# Swapping residues in a minibinder against a DUF2442 domain-containing protein

The target was a DUF2442 domain-containing protein.

Target sequence: MRTAVVYRTEAQKLKDEFEKANYNDAKDPQFEMCVFSDGKVAQRWLVGSGSCVWWDDIEDLYTVHIYAHPDYGTRVEWSDGKVEQL

Starting binder sequence: SAVERLRRLVKEELERLGLPEISDEVIDDAISRVFKEWEDRVDYENAIEDDPETARFFMNQTVDLLLEELQ

The two are predicted to dock like this:
């Protein structure tokens, strides 16, 4: 099991009112995730209502939240100290 | 609800694209088909309610489906 904290370092710089209206400061973590050994993911939002979202595959989480938004400056900080800047 | 939020977002996007008004029944059917695609991949109801980017992703999927069917 691995854990990560996810930041969106550039999202507040965007001019799109839909995307901008719901983002927090670049210094605020957006969500945490727990990745199980079989690749299932428990995602906990640290903004908004603080809901938990279950993903059957981490790649779908990346598609929806990271790859669909290449200009967010998404930073994934893993519990083992690895950092992805996407 | 996730359906209500997604329907509103779809209607707003269709208006922005300058497309004719599409009935709630047709929009809801497209939403159901997108949800069917994702039902074993993510708990989409919570994701749509809590994250505007997730809501936008599902909105785009739904609009794309509707546009393919209007051709």
């Amino acid at each position: 099991m691995r854990t990560a904290v996810v930041y969106r370092t550039e999202a507040q710089k965007l001019k799109d009112e839909f995307e901008k209206a719901n983002y927090n400061d670049a210094k605020d973590p957006q969500f945490e995730m727990c990745v199980f050994s079989d690749g299932k993911v428990a995602q906990r939002w640290l903004v908004g209502s603080g809901s938990c979202v279950w993903w059957d595959d981490i790649e779908d989480l990346y598609t929806v939240h990271i790859y669909a938004h290449p200009d967010y400056g998404t930073r994934v900080e893993w519990s083992d100290g690895k950092v992805e800047q996407l | 609800s996730a359906v209500e939020r997604l329907r509103r977002l779809v209607k707003e996007e269709l208006e922005r694209l300058g497309l004719p008004e599409i009935s709630d029944e047709v929009i809801d059917d497209a939403i159901s088909r997108v949800f069917k695609e994702w039902e074993d991949r993510v708990d989409y109801e919570n994701a749509i309610e809590d994250d505007p980017e997730t809501a936008r992703f599902f909105m785009n999927q739904t609009v794309d489906l509707l546009l393919e069917e209007l051709q």

All structures and outcomes below were computed, so they are plausible predictions that no measurement has verified.

## Step 1: Glu53Asp

With the starting design as the template, Glu53Asp in helix 4 was predicted to be tolerated, ranking about the same. The shorter acid kept the salt bridge to target Arg8 but no longer lay against target His69. Binder Pro52 also lost contact with target Phe18, and binder Thr54 its hydrogen bond to target His65. Keeping the charge pair may have sufficed here. The swap was not adopted.

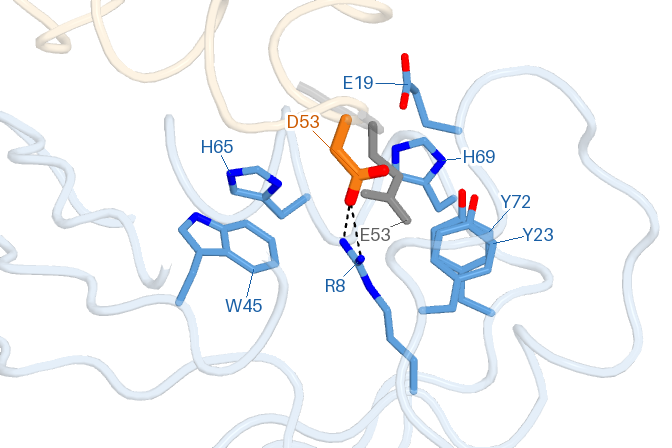
Glu53Asp, with the old side chain in gray, the new in orange and target residues, including Arg8, His65 and His69, in blue. Only one of the repeated predictions is pictured each time, with dashes for its possible hydrogen bonds; the discussion ignores those that don't recur across predictions.

## Step 2: Asp51Ala and Glu53Val

Pairing Asp51Ala, in the loop before helix 4, with Glu53Val ranked lower, and neither was kept. Binder Asp51 had touched target Trp45 and hydrogen-bonded to target His65, while binder Glu53 had paired with target Arg8. Nonpolar side chains cannot make those polar bonds, a plausible cause, although the variant could not be placed reliably on the target.

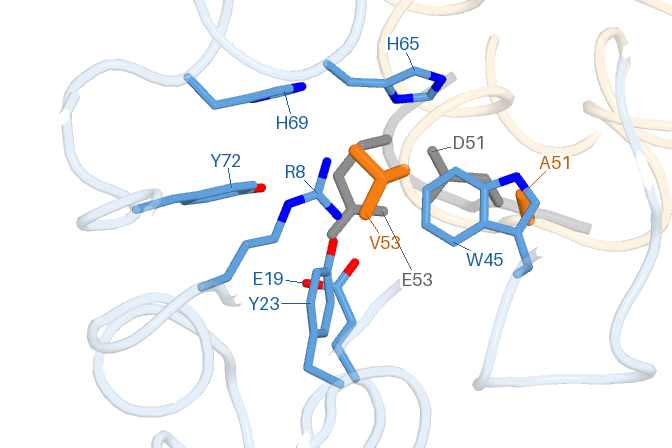
Asp51Ala and Glu53Val near target Arg8, Trp45, His65 and His69.

## Step 3: Arg41Lys and Arg56Ala

Arg41Lys in helix 2 and Arg56Ala in helix 4 were together predicted to weaken binding, so the template stood. Binder Arg41 had formed a salt bridge with target Asp60, and binder Arg56 with target Asp16 and Glu19. No dependable complex emerged, and neither swap could be singled out.

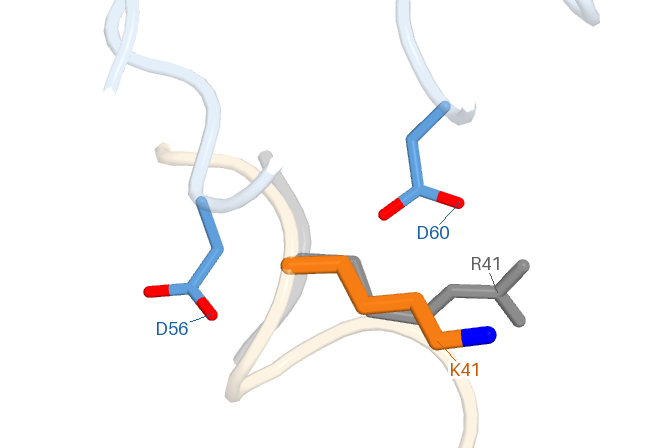
Arg41Lys beside target Asp56 and Asp60.

## Step 4: Arg41Ser

With Arg41Ser alone, the modelled interaction got weaker. The arginine had made a backbone hydrogen bond with target Asp56, besides resting against target Asp60 and pairing with its charge. Short, neutral serine probably could not replace the side-chain contacts, though its placement was uncertain. The template kept arginine.

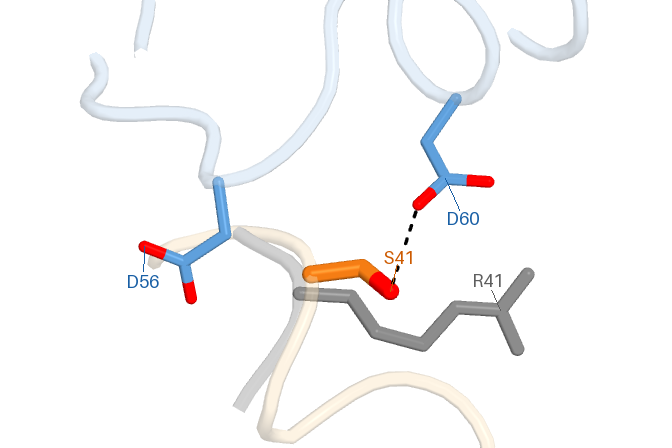
Arg41Ser beside target Asp56 and Asp60.

## Step 5: Arg8Glu and Phe35Ala

The binder swaps Arg8Glu in helix 1 and Phe35Ala in helix 2 were predicted to be advantageous as a pair, and both entered the template. Neither position touched the target consistently, before or after. Elsewhere, binder Ala47 lost contact with target Val53, and binder Arg56 its salt bridge to target Glu19. The contacts did not explain the gain.

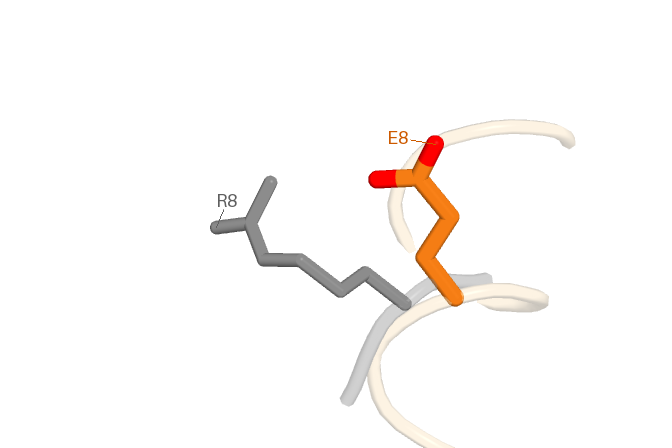
Binder Arg8Glu, with no target residue near enough to draw.

## Step 6: Asp40Pro and Arg56Met

Asp40Pro, late in helix 2, combined with Arg56Met ranked higher and gave the next template. Proline, like the aspartate, only grazed target Asp56. Methionine gave up the arginine's contact with target Phe18, while binder Trp38 gained one with target Thr63. Removing an acid near an acidic target residue, or stiffening the backbone, may have helped, but neither swap was tested alone.

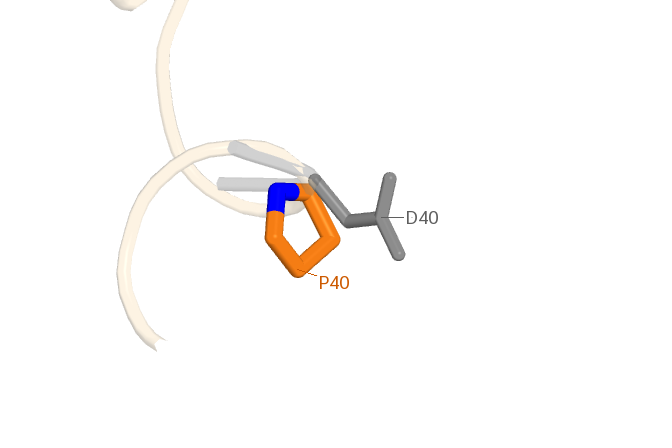
Asp40Pro, with no target residue near enough to draw.

## Step 7: Asp43Ile

Asp43Ile, in the loop after helix 2, was predicted to be severely damaging and was discarded. The backbone hydrogen bond with target Trp54 survived, and isoleucine even added packing against that residue, so the contacts did not account for the drop. Aspartate often stabilizes turns and helix starts, a role isoleucine might have filled poorly.

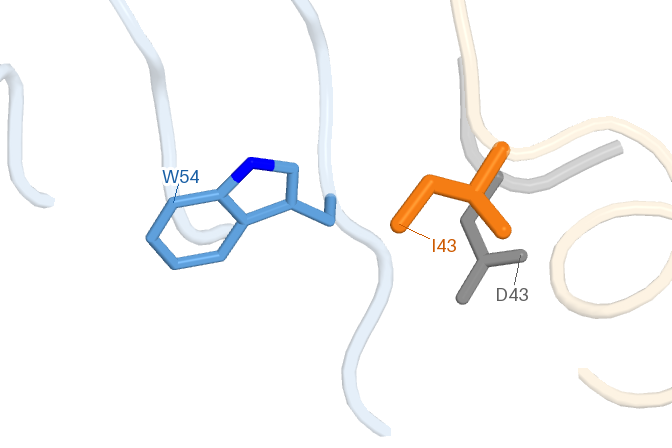
Asp43Ile next to target Trp54.

## Step 8: Asp50Thr

The modelled interaction got stronger with Asp50Thr in helix 3, which was carried forward. Both residues made the same backbone hydrogen bond to target Ser51, but binder Asp43 now settled against target Trp54, and binder Glu53 against target His65. Shedding a charge in this acidic stretch of the binder may have let nearby residues fit more closely.

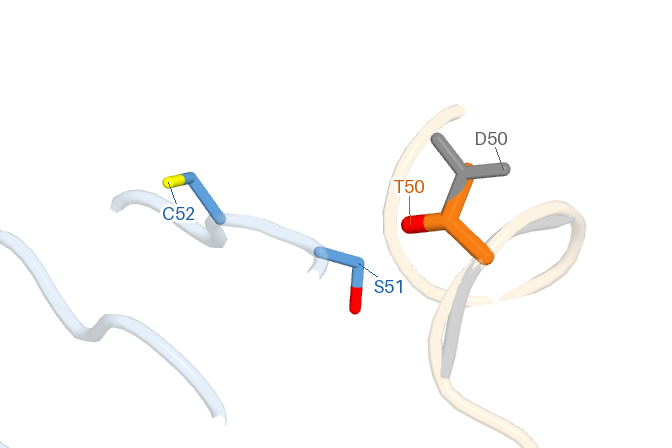
Asp50Thr alongside target Ser51 and Cys52.

## Step 9: Asn46Val

Asn46Val, also in helix 3, ranked lower and was dropped. Asparagine had hydrogen-bonded to the backbone of target Cys52, whereas valine, with no polar side-chain group, merely brushed it. A new contact between binder Met56 and target Phe18 apparently did not compensate.

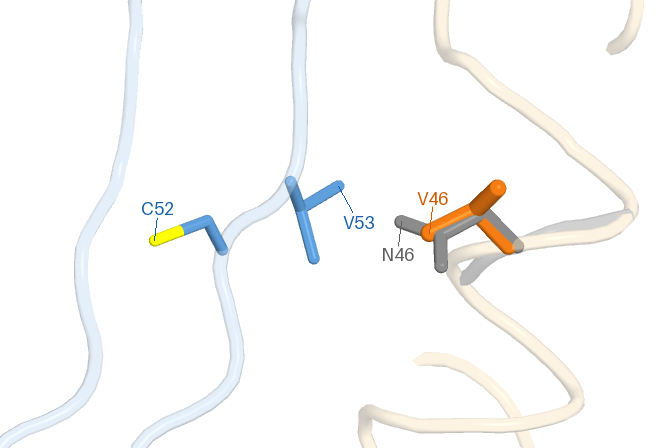
Asn46Val facing target Cys52 and Val53.

## Step 10: Glu53Asp and Phe57Trp

Two helix 4 swaps, Glu53Asp and Phe57Trp, were predicted to weaken binding greatly, and neither was retained. Aspartate preserved the salt bridge to target Arg8 and the hydrogen bonds to target Tyr23 and His65. Phenylalanine had covered target Val64 and Ala68, but tryptophan met only Val64. Binder Trp38 and Thr54 also lost their packing against target Thr63 and Val64, respectively. The larger ring may have fitted this target helix poorly, though its effect was not isolated.

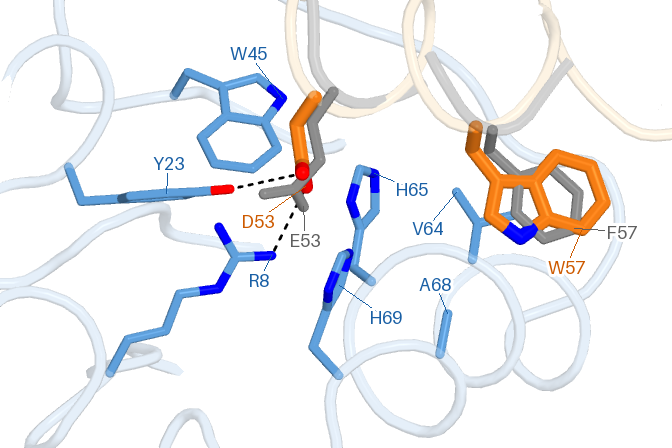
Glu53Asp and Phe57Trp among target Arg8, Tyr23, Val64, His65 and Ala68.

## Step 11: Val42Ser and Thr50Ser

The loop swap Val42Ser, made with Thr50Ser, ranked far lower and left the template unchanged. Binder position 50 kept its backbone bond to target Ser51. Valine had leaned on target Trp55, but binder Ser42 hydrogen-bonded to target Asp60 instead. The backbone bonds from binder Arg41 to target Asp56 and from binder Asp43 to target Trp54 both disappeared, suggesting that valine had helped hold the loop in register.

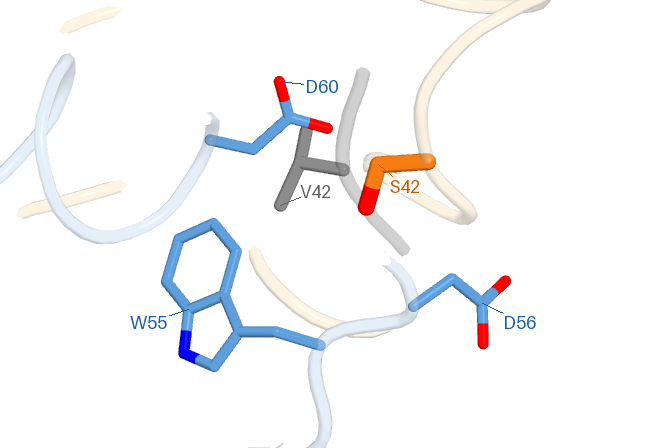
Val42Ser near target Trp55, Asp56 and Asp60, with the old binder superimposed on the new pose.

## Step 12: Asn46Glu and Phe57Val

Together, Asn46Glu and Phe57Val made the modelled interaction much weaker and were rejected. No trustworthy arrangement was found, leaving only the old contacts to reason from. Glutamate lacks the amide that had bonded to the backbone of target Cys52, and valine may have been too small to span target Val64 and Ala68.

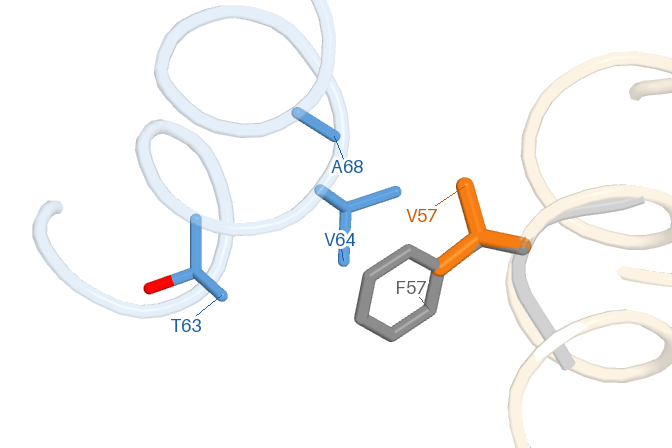
Phe57Val overlaid on the earlier pose, near target Thr63, Val64 and Ala68.

## Step 13: Glu53Asp and Phe57Arg

Glu53Asp with Phe57Arg was predicted to be highly damaging, and the template stayed. The variant's position on the target was unresolved, but arginine would bring a charge to the nonpolar patch at target Val64 and Ala68. All three variants lacking binder Phe57 had fared badly, although each carried a second swap.

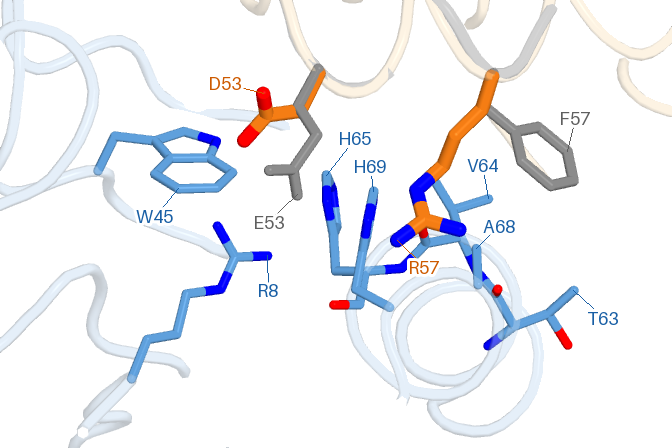
Glu53Asp and Phe57Arg overlaid on the earlier pose, near target Arg8, Val64, His65 and Ala68.

## Step 14: Arg41Lys and Glu53Asp

Combining Arg41Lys with Glu53Asp ranked far lower, so both were set aside. Lysine held the backbone bond with target Asp56 and still touched target Asp60, but the salt bridge was gone. Binder Asp53 kept its polar partners and added packing against target Tyr23 and Trp45. Shortening two charged side chains at once may have strained the fit, though the contacts hardly explained so large a fall.

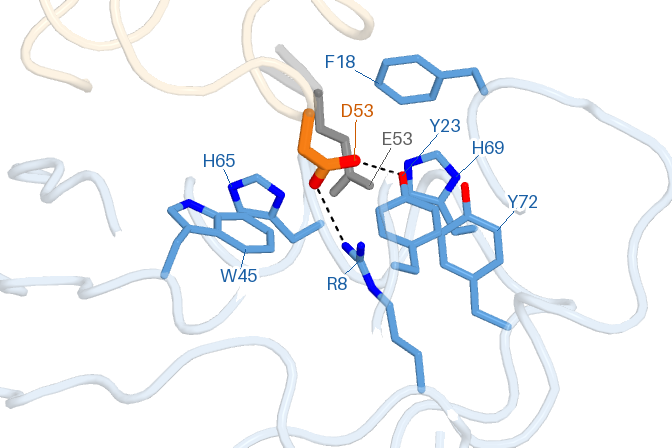
Glu53Asp surrounded by target Arg8, Tyr23, Trp45 and His65.

## Step 15: Arg16Glu and Arg41Lys

Arg16Glu in helix 1 plus Arg41Lys left predicted binding essentially unchanged, and the template was retained. Binder position 16 had no lasting target contact in either form, and lysine again lost the salt bridge to target Asp60. That loss alone therefore seemed unlikely to explain steps 3 and 14, unless Arg16Glu offset it here.

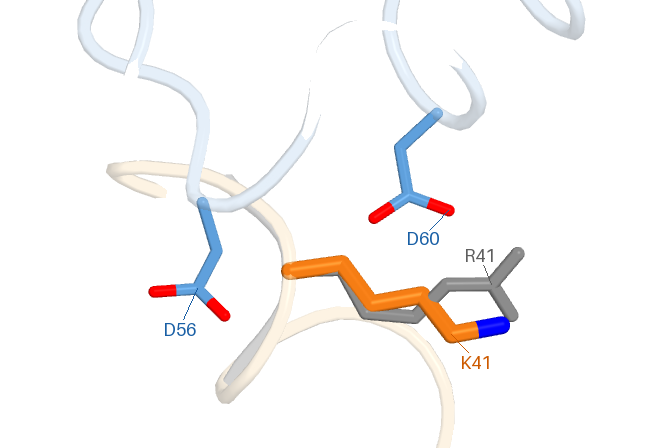
Arg41Lys with target Asp56 and Asp60.

## Step 16: Trp38Ser and Thr54Ser

With Trp38Ser in helix 2 and Thr54Ser in helix 4, the modelled interaction got far weaker, and the pair was discarded. Tryptophan had stretched across target Asp60, Thr63 and Val64, where serine found no stable contact. Threonine had touched target Val64 and hydrogen-bonded to target His65, while its replacement only skimmed them and target Trp55. Both swaps thinned the contact with one target helix, which probably caused the drop.

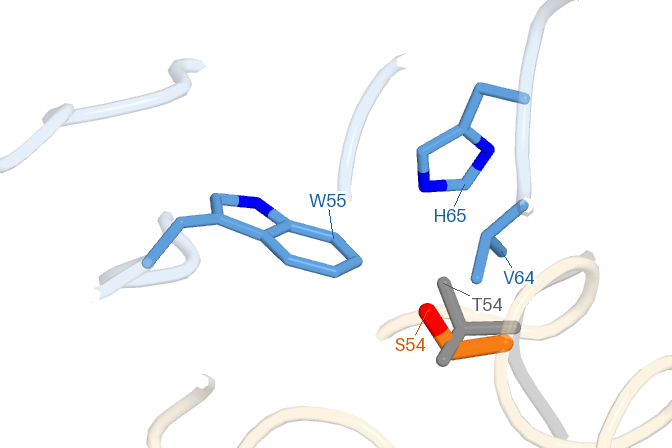
Thr54Ser opposite target Trp55, Val64 and His65.

## Step 17: Trp38Ile

On its own, Trp38Ile was predicted to weaken binding sharply and was not kept. Isoleucine maintained none of the contacts with target Asp60, Thr63 and Val64, and binder Asp43 lost its packing against target Trp54. Hydrophobicity alone seemed insufficient, as this position probably needed the reach of the broad indole ring.

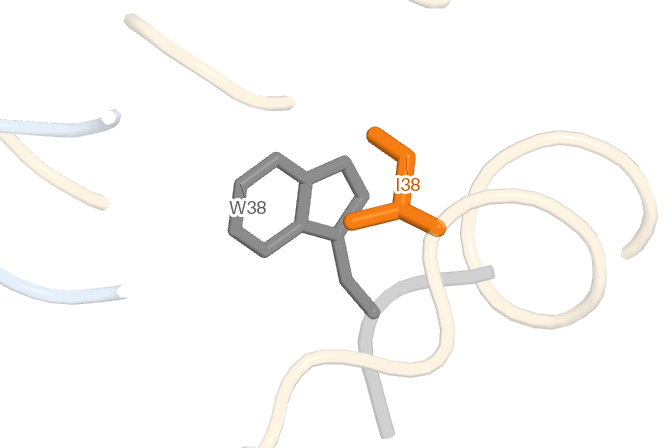
Trp38Ile, with the old binder superimposed on the new pose and no target residue near enough to draw.

## Step 18: Thr50Asn

Thr50Asn was predicted to be tolerated, ranking about level with the template, which kept threonine. The backbone hydrogen bond to target Ser51 persisted, as it had with every residue tried here. The gain in step 8 may thus have owed more to removing a charge than to threonine's shape.

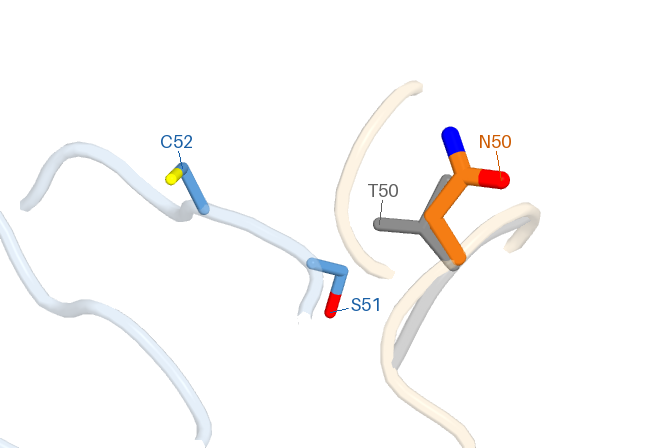
Thr50Asn alongside target Ser51 and Cys52.

## The resulting design

The best design was the template from step 8, carrying Arg8Glu, Phe35Ala, Asp40Pro, Asp50Thr and Arg56Met. It ranked far higher than the start, and its interface was predicted with confidence.

Final binder sequence: SAVERLRELVKEELERLGLPEISDEVIDDAISRVAKEWEPRVDYENAIETDPETAMFFMNQTVDLLLEELQ

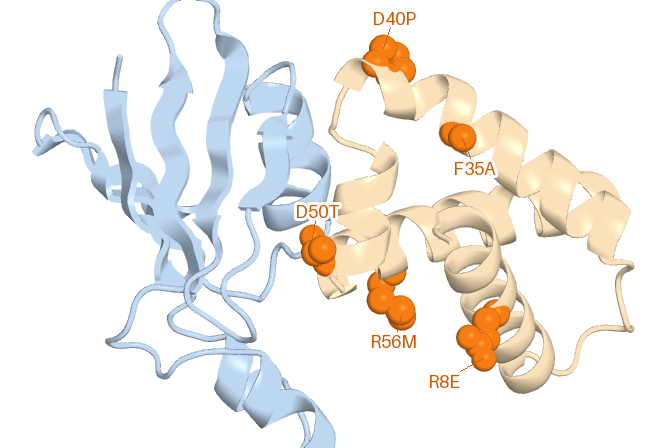
The whole final complex, with the target pale blue, the binder pale orange and side chains that differ from the start as orange spheres.

## What this target wants from a binder

The predictions favored aromatic side chains against the target helix bearing Asp60, Thr63, Val64 and Ala68. The evidence was clearest for binder Trp38, while support for Phe57 and neighboring Thr54 came from paired swaps.

They also favored backbone hydrogen bonds along target residues 51 to 56, supplied by binder Arg41, Asp43, Asn46 and Thr50, with nonpolar Val42 against target Trp55. Binder position 41 appeared to suit a long, positive side chain, and position 50 a neutral, polar one such as threonine or asparagine. Acids at binder positions 51 and 53 served the target's cluster of Arg8, Tyr23, Trp45 and His65.

Within the binder, the predictions argued against shrinking Trp38, putting serine at 41, or placing branched hydrophobic residues at 43 or 46. Even two conservative swaps could be costly together, and extra contacts did not guarantee a higher rank. The gains came from positions that were peripheral or bonded through the backbone, with the main side-chain anchors left in place.